Biochemist: The target is a DUF3077 domain-containing protein from Pseudomonas, or possibly one domain of it: MKKLVPDPPHIASYLTISPTLTREEAMASAVEVATAISDVLDVYFKTEPGAYRDRLFTASDYLGQLACALLEHKPGAQP

The starting binder is a nanobody, numbered sequentially along its chain: DVQLVESGGGLVQPGGSLRLSCAASESIMRSFTMAWYRQGPGEQRELVAVIIGPSNTNYADSVKGRFTISRDNAKNMVYLLMSNLRPEDTAVYYCNRLNKEPWGQGTQVTVSS

Predicted structure:
């Protein structure tokens, strides 16, 4: 099946979550990222098909990768 | 092993309801965002509904107010509750992460009088 857009680069190839970030801070940040994804998708659904809309979808994918990294973050101590 | 299995489709009259189910492998269900897509005859696959994290949702305008996406991480399931169905909702419906391989085979929904 044809993908909606080309795969963006995996964010983990470029960035790591700060080791000093606590699990509680990471969870709070993931909630904020969820809101950002929802806002981007709101614009996506109101935008005509084309390159601009494709970039909004790609942005949502990047943010989803960030949120996933935040939720998996383990600062070295068990919560 | 990476799996996506959609089910619950069928033939329904306009105004009817269906609940689609998606059984996804645990690795796929770890994704922050899960979505339903649909592909009509001769059409490209389009994003229909997205669940973001535990409960944040967003929808295409064509289905807003009629479709509800949900997920049950404990059961590795994603659902799409479709109500007030219209002939234009006829499509093969797919569950997935955002734009990732692999895709399931989908489940056919046909809305016809």
């Amino acid at each position: 099946m044809k993908k909606l857009v080309p795969d963006p680069p995996h964010i983990a190839s470029y960035l790591t979550i700060s080791p000093t970030l606590t699990r509680e801070e990471a969870m709070a940040s993931a909630v904020e990222v969820a809101t950002a994804i929802s806002d981007v998708l709101d614009v996506y659904f109101k935008t005509e098909p084309g390159a601009y809309r494709d970039r909004l979808f790609t942005a949502s994918d990047y943010l989803g990768q960030l949120a996933c990294a935040l939720l998996e973050h383990k600062p070295g101590a068990q919560p | 092993d990476v799996q996506l299995v959609e089910s619950g489709g069928g033939l329904v009259q306009p105004g009817g309801s269906l609940r689609l189910s998606c059984a996804a492998s645990e690795s796929i269900m770890r994704s922050f965002t899960m979505a339903w897509y649909r592909q009509g005859p001769g059409e490209q696959r389009e994003l229909v509904a997205v669940i973001i994290g535990p409960s944040n949702t967003n929808y295409a305008d064509s289905v807003k107010g009629r479709f509800t996406i949900s997920r049950d991480n404990a059961k590795n399931m994603v659902y799409l509750l479709m109500s007030n169905l219209r002939p234009e909702d006829t499509a093969v419906y797919y569950c997935n992460r955002l734009n990732k391989e692999p895709w399931g085979q989908g489940t056919q929904v046909t809305v016809s009088s």

Where do they meet?

Structural biologist: On a helical surface of the target, where nonpolar A34, I37, L41, F45, F57, A67 and L71 lie among polar S38, D42, S60 and D61. The nanobody uses all three CDR loops and some framework. Nothing here is measured in a lab: the structures are computed, and each effect is judged from the predicted interface.

Biochemist: In what direction, if any, would Y59M in the binder's CDR2 move binding?

Structural biologist: Upward, in the prediction, so this variant becomes the incumbent, the design to beat. Tyrosine and methionine both merely graze target F45, and the contacts don't explain the gain.

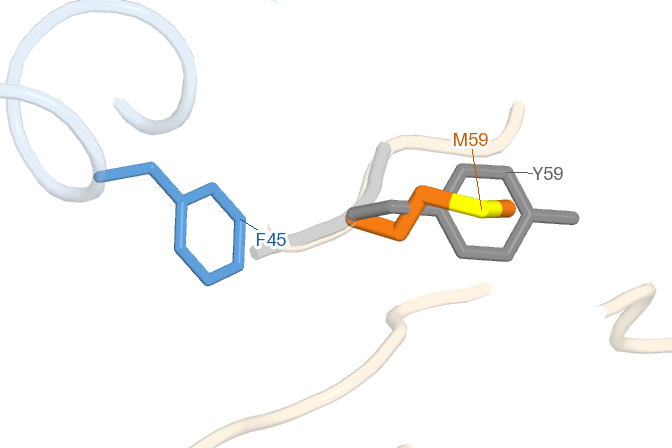
Y59M beside target F45, with the old side chain gray, the new one orange and target residues blue. In every panel, a dashed line is a polar contact in that particular model; only those that persist from model to model count as bonds in the text.

Biochemist: F32M, in CDR1: keep or toss?

Structural biologist: Toss; predicted binding worsens. The phenylalanine spans target A34, I37, G64, A67 and L71. Methionine loses I37 and G64, and binder N58 loses a hydrogen bond to target D42. A flexible chain probably covers this patch less well than a broad ring.

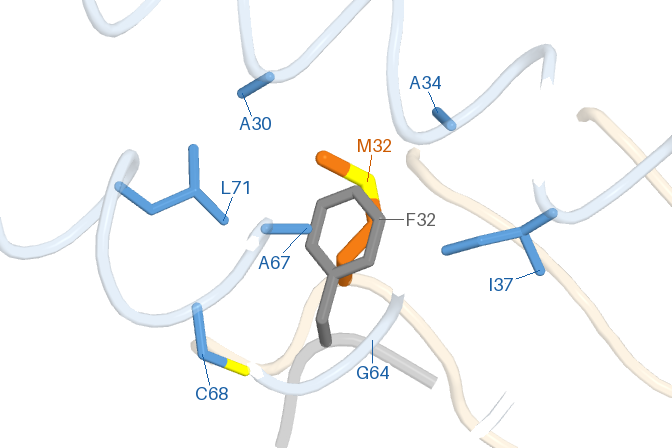
F32M with target A34, I37, G64, A67 and L71.

Biochemist: How does F32I, together with L98M in CDR3, affect affinity?

Structural biologist: Predicted affinity decreases. Isoleucine fails to reach target A34 and I37, while methionine keeps target F57 but trades S60 for D61. Binder N58 also loses a hydrogen bond to target S38. Thinner coverage at position 32 may matter, but the two substitutions can't be separated.

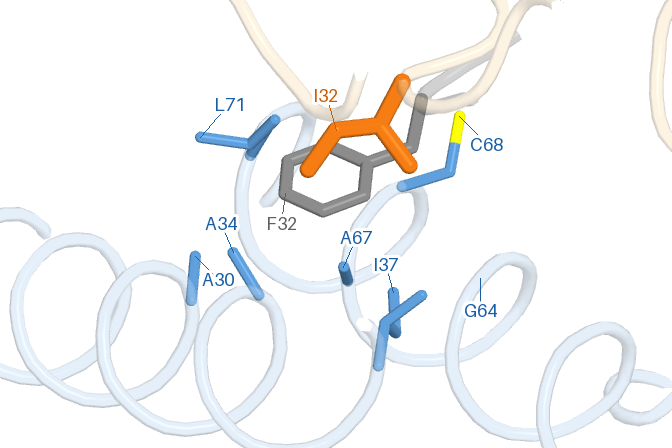
F32I with target A34, I37, G64, A67 and L71.

Biochemist: Is the variant with I52K and N56D, both in CDR2, a better binder than the incumbent?

Structural biologist: No, it is predicted to be much poorer, with no reliable placement on the target. Binder I52 normally rests against target A34, I37 and S38, while binder N56 only skims A34 and T35. Burying lysine's charge on that largely nonpolar surface could be costly, though the aspartate may contribute.

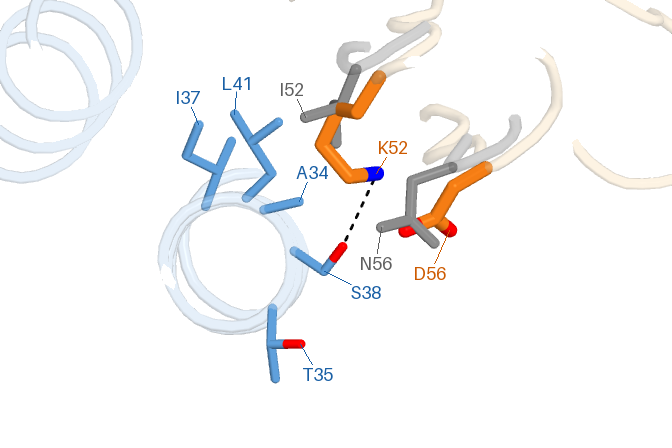
I52K and N56D with target A34, T35, I37 and S38.

Biochemist: Which way would I52A with M59V move binding?

Structural biologist: Downward, as modelled. Alanine retains only target I37, and binder N58 loses hydrogen bonds to target S38 and D42. Valine grazes target F45 as methionine does. I suspect the lost bulk at position 52, without being able to isolate it.

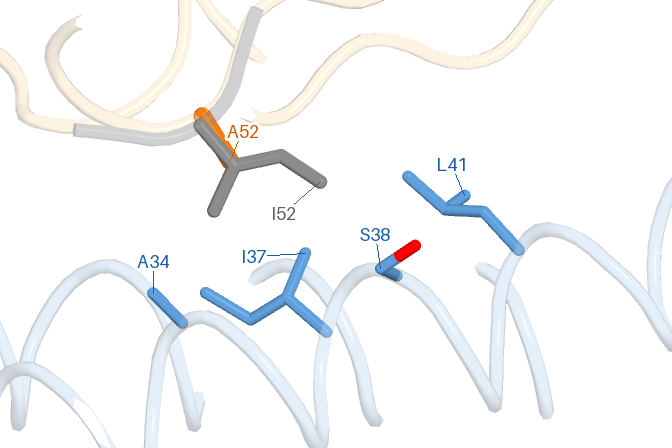
I52A with target A34, I37, S38 and L41.

Biochemist: Keep or toss L98F?

Structural biologist: Keep; computed binding improves, and the incumbent now carries F98. Leucine lies against target F57 and S60, and phenylalanine extends that to L41 and D61. The larger ring plausibly fills more space in this setting.

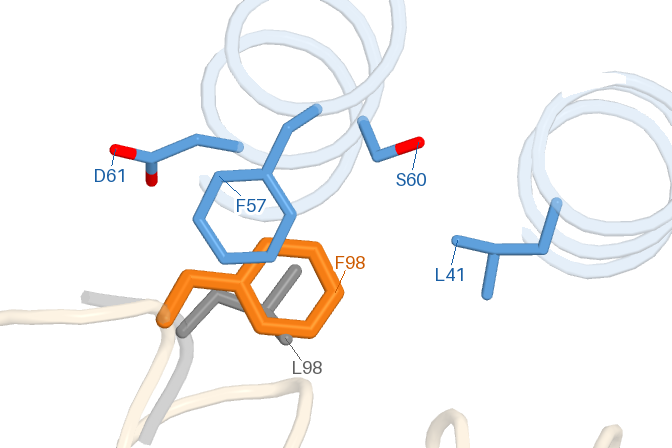
L98F with target L41, F57, S60 and D61.

Biochemist: What does N58Q, in CDR2, do to affinity?

Structural biologist: Nothing discernible in the prediction, so N58 stays. Asparagine hydrogen-bonds to target D42 and S38, including the S38 backbone, and sits against L41 and F45. Glutamine keeps the S38 bonds and that packing but only presses against D42. New contacts from binder I52 to target L41 and binder N56 to target S38 may compensate.

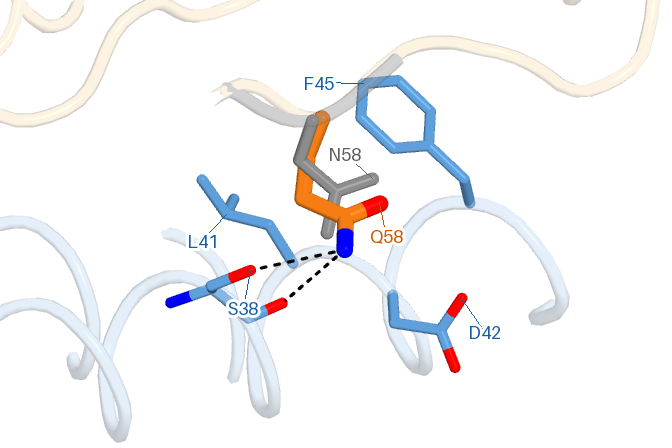
N58Q with target S38, L41, D42 and F45.

Biochemist: Does T33L, in CDR1, make a better binder?

Structural biologist: Yes, it is predicted to, and it joins the incumbent. Threonine hardly reaches target I37, whereas leucine settles against I37 and G64. A longer nonpolar side chain seems to close a gap. Meanwhile binder N99 gains target K3, and binder F98 loses target L41.

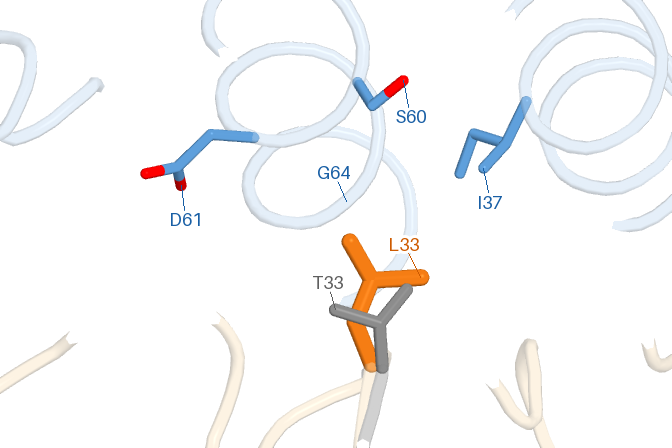
T33L with target I37, S60, D61 and G64.

Biochemist: Where would F32Y with N99E, in CDR3, take binding?

Structural biologist: Sharply downward, by prediction. Tyrosine keeps all the phenylalanine's contacts and adds target C68. Glutamate keeps target F57 but loses asparagine's contact with K3 and its hydrogen bonds to the L4 and V5 backbone. Binder L33 also loses target G64. A buried hydroxyl or a new negative charge near target D61 could be responsible; this pair can't say which.

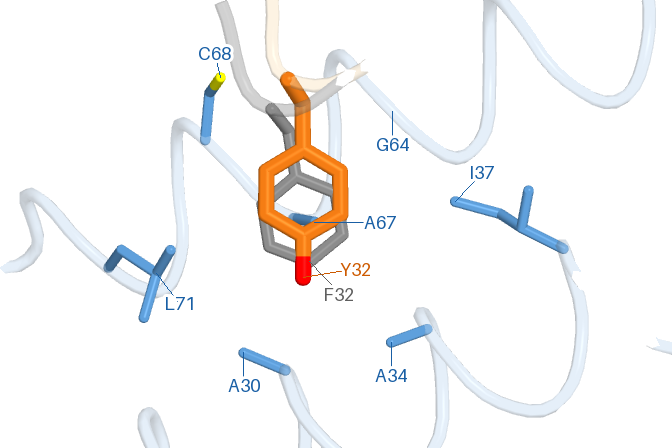
F32Y with target A34, I37, G64, A67, C68 and L71.

Biochemist: And K100R in CDR3, keep or toss?

Structural biologist: Either; modelled binding is about the same, so K100 remains. Lysine only brushes target K3 and D7. Arginine forms salt bridges with target D7 and D61, and binder R45, Y94 and W103 pick up target M1. Perhaps these charge pairs gain little over contact with water.

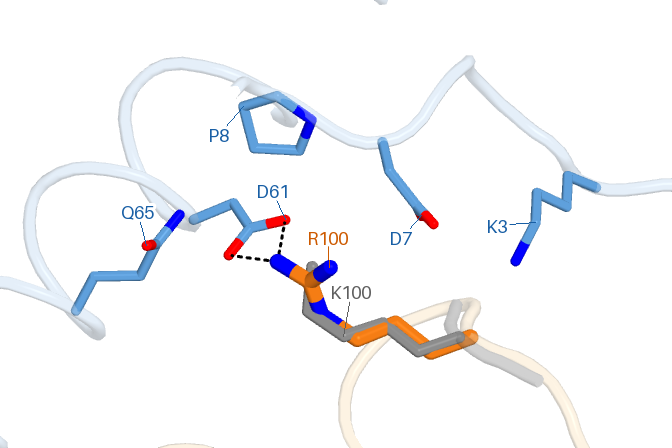
K100R with target K3, D7 and D61.

Biochemist: Evaluate the effect of F32Q on affinity.

Structural biologist: Predicted affinity falls steeply, and the variant finds no convincing position on the target. A polar amide is presumably a poor replacement for a ring lying across target A34, I37, A67 and L71, whose side chains offer no hydrogen bonds.

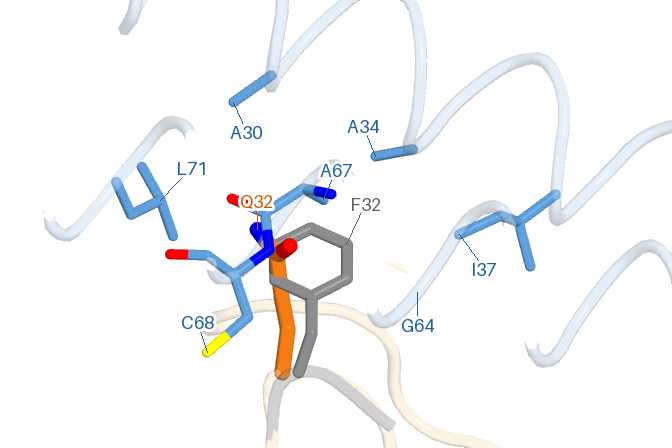
F32Q laid onto the earlier design's pose, with target A34, I37, G64, A67 and L71.

Biochemist: Is F98L a better binder than the incumbent?

Structural biologist: No, they are predicted to be on par, and F98 stays. Both side chains now contact target F57, S60 and D61, although with leucine, binder N99 loses target K3. In this incumbent the ring no longer reaches target L41, which may be why its earlier advantage disappears.

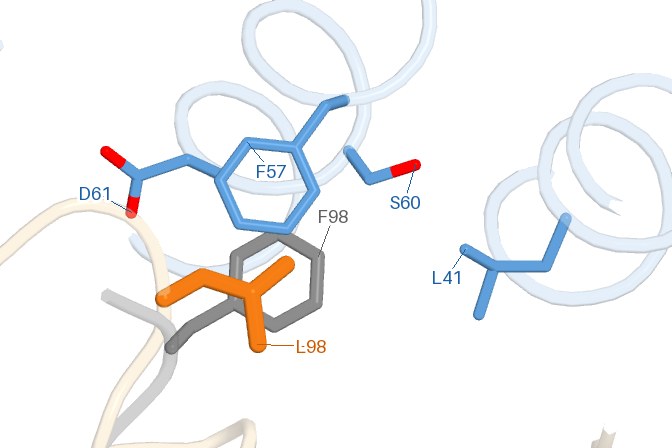
F98L with target L41, F57, S60 and D61.

Biochemist: In what direction would N56I with N99V move binding?

Structural biologist: Upward, the prediction says, and both enter the incumbent. Isoleucine, like asparagine, only skims target A34 and S38. Valine gives up target K3 and the backbone bonds to L4 and V5, and just grazes F57, so those bonds look dispensable. Binder I52 and F98 gain target L41, binder L33 swaps target G64 for S60, and binder L47 loses target F57. That repacking may explain the gain, but neither substitution can take the credit alone.

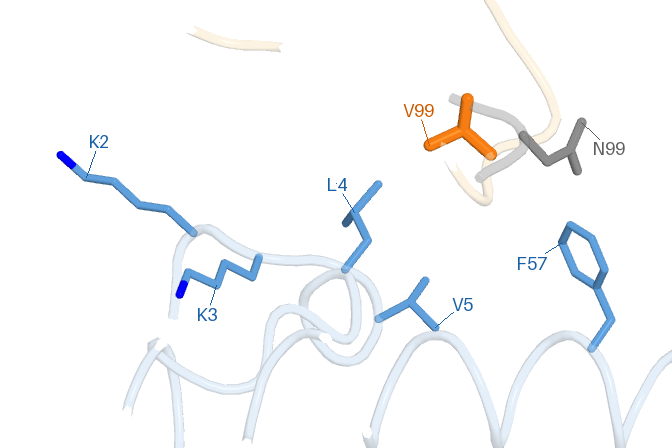
N99V with target K3, L4, V5 and F57.

Biochemist: Do we keep or toss F32H?

Structural biologist: Toss; predicted binding is far worse. The nanobody shifts on the target, and histidine retains only L71 from the phenylalanine's patch. Binder V99 gains target D61, but binder L33 loses target S60 and binder I52 loses target L41. A smaller, polar ring apparently cannot anchor this spot.

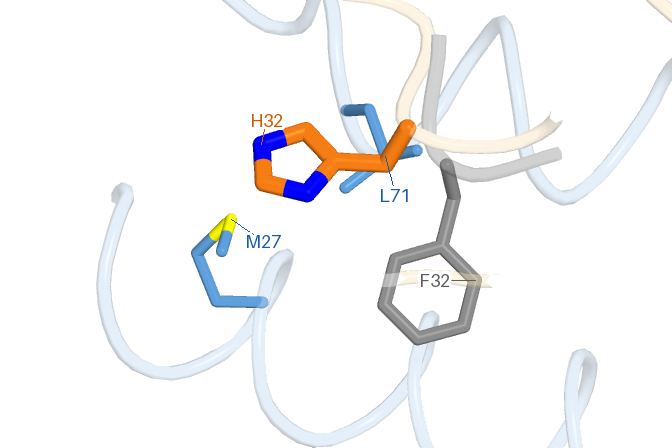
F32H with target M27 and L71, the old binder laid onto the new pose.

Biochemist: What is the effect of L33R on affinity?

Structural biologist: A large predicted decrease. Leucine lies against target I37 and S60. Arginine keeps I37, hydrogen-bonds to S60 and forms a salt bridge with D61. Binder L47 regains target F57, while binder F98 loses target L41. The new bonds probably fail to repay the cost of stripping water from a bulky charged group.

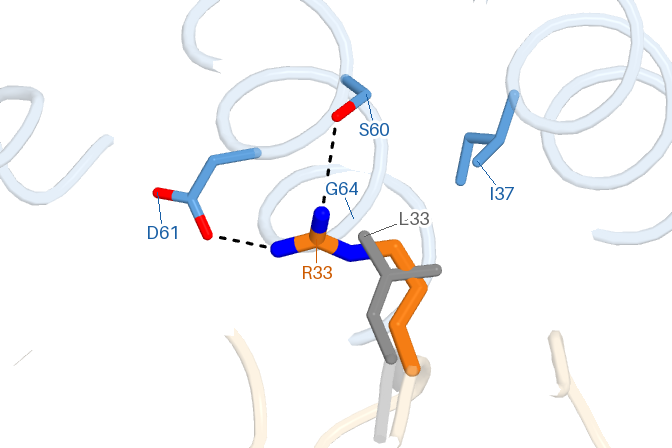
L33R with target I37, S60, D61 and G64.

Biochemist: Would N58Y give a better binder?

Structural biologist: No, a far poorer one is expected, and its position on the target is too uncertain to read contacts from. Since glutamine is tolerated, I infer that the site by target S38 and D42 suits an amide, and that tyrosine is too bulky or misplaces its hydroxyl.

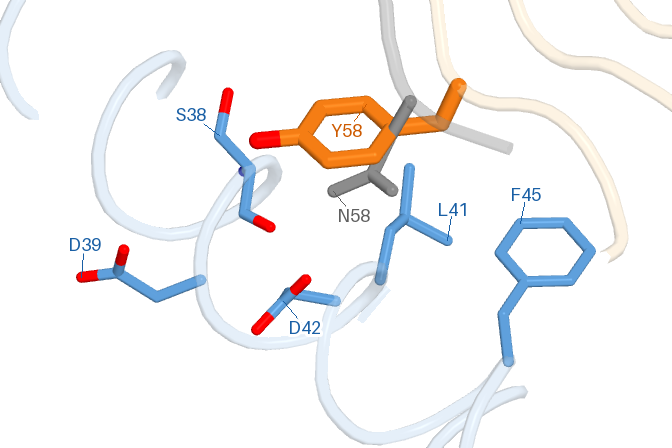
N58Y with target S38, L41, D42 and F45.

Biochemist: Which way does F98H move binding?

Structural biologist: Downward, as computed. Histidine keeps target F57, S60 and D61 and adds a hydrogen bond to S60, but it lets go of L41, and binder L33 loses target S60. The new bond seems a poor trade for a nonpolar side chain beside target L41 and F57.

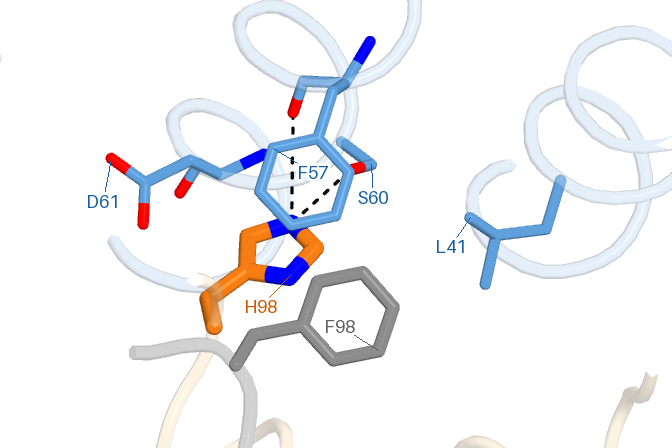
F98H with target L41, F57, S60 and D61.

Biochemist: Is V50I, in CDR2, a keep or a toss?

Structural biologist: A toss; modelled binding worsens greatly. Both residues sit against target L41. Binder I56 gains target A34 and binder L33 loses target S60, which hardly explains so large a drop. The extra carbon may crowd a tight spot.

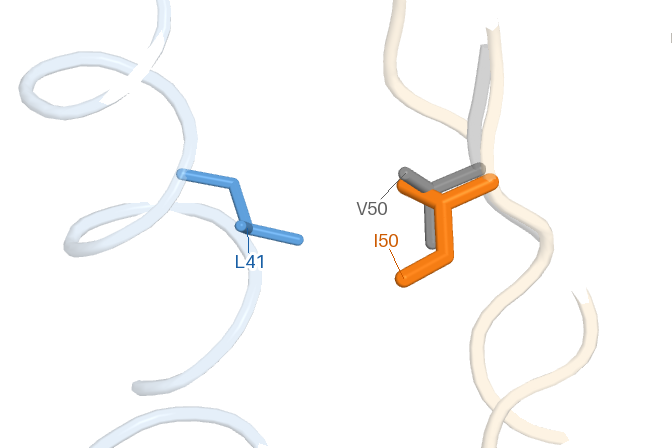
V50I with target L41.

Biochemist: Which design comes out best overall?

Structural biologist: The incumbent carrying T33L, N56I, Y59M, L98F and N99V. It is predicted to bind far better than the starting nanobody, with a confidently modelled interface. Its sequence is: DVQLVESGGGLVQPGGSLRLSCAASESIMRSFLMAWYRQGPGEQRELVAVIIGPSITNMADSVKGRFTISRDNAKNMVYLLMSNLRPEDTAVYYCNRFVKEPWGQGTQVTVSS

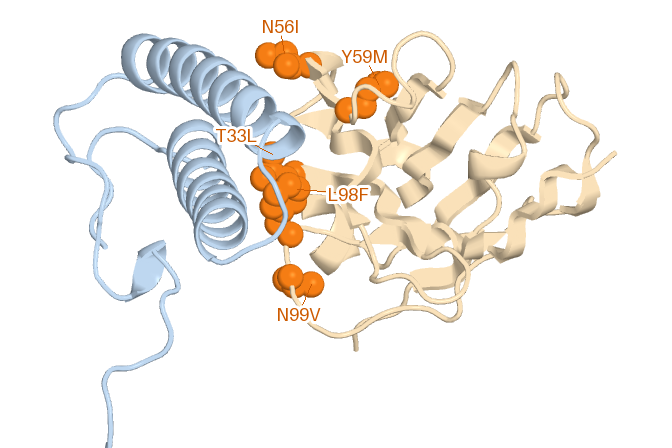
The whole final complex, with the target pale blue, the binder pale orange and the side chains that differ from the start as orange spheres.

Biochemist: So what does this target want from a binder?

Structural biologist: The predictions favor close nonpolar packing along its helices. At binder position 32 they prefer phenylalanine, spread across target A34, I37, G64, A67 and L71; every variant replacing it fares worse. They favor leucine at 33 against target I37, valine at 50 against L41, and isoleucine at 52 across A34, I37, S38 and L41. Position 98 suits phenylalanine beside target F57, with leucine matching it in one setting.

The main polar anchor is binder position 58, where asparagine or glutamine hydrogen-bonds to target S38. The framework contributes too, though no variant tests it: binder Y37 meets target F57, binder L47 and A60 meet target F45, and binder E46 forms a salt bridge with target R53. M59, I56 and V99 come with predicted gains but make little direct contact.

The predictions argue against polar or charged side chains in the nonpolar core, and against extra bulk at positions 50 and 58. Nor is an added salt bridge or hydrogen bond a gain in itself: those from binder R100, R33 and H98 leave predicted binding unchanged or worse.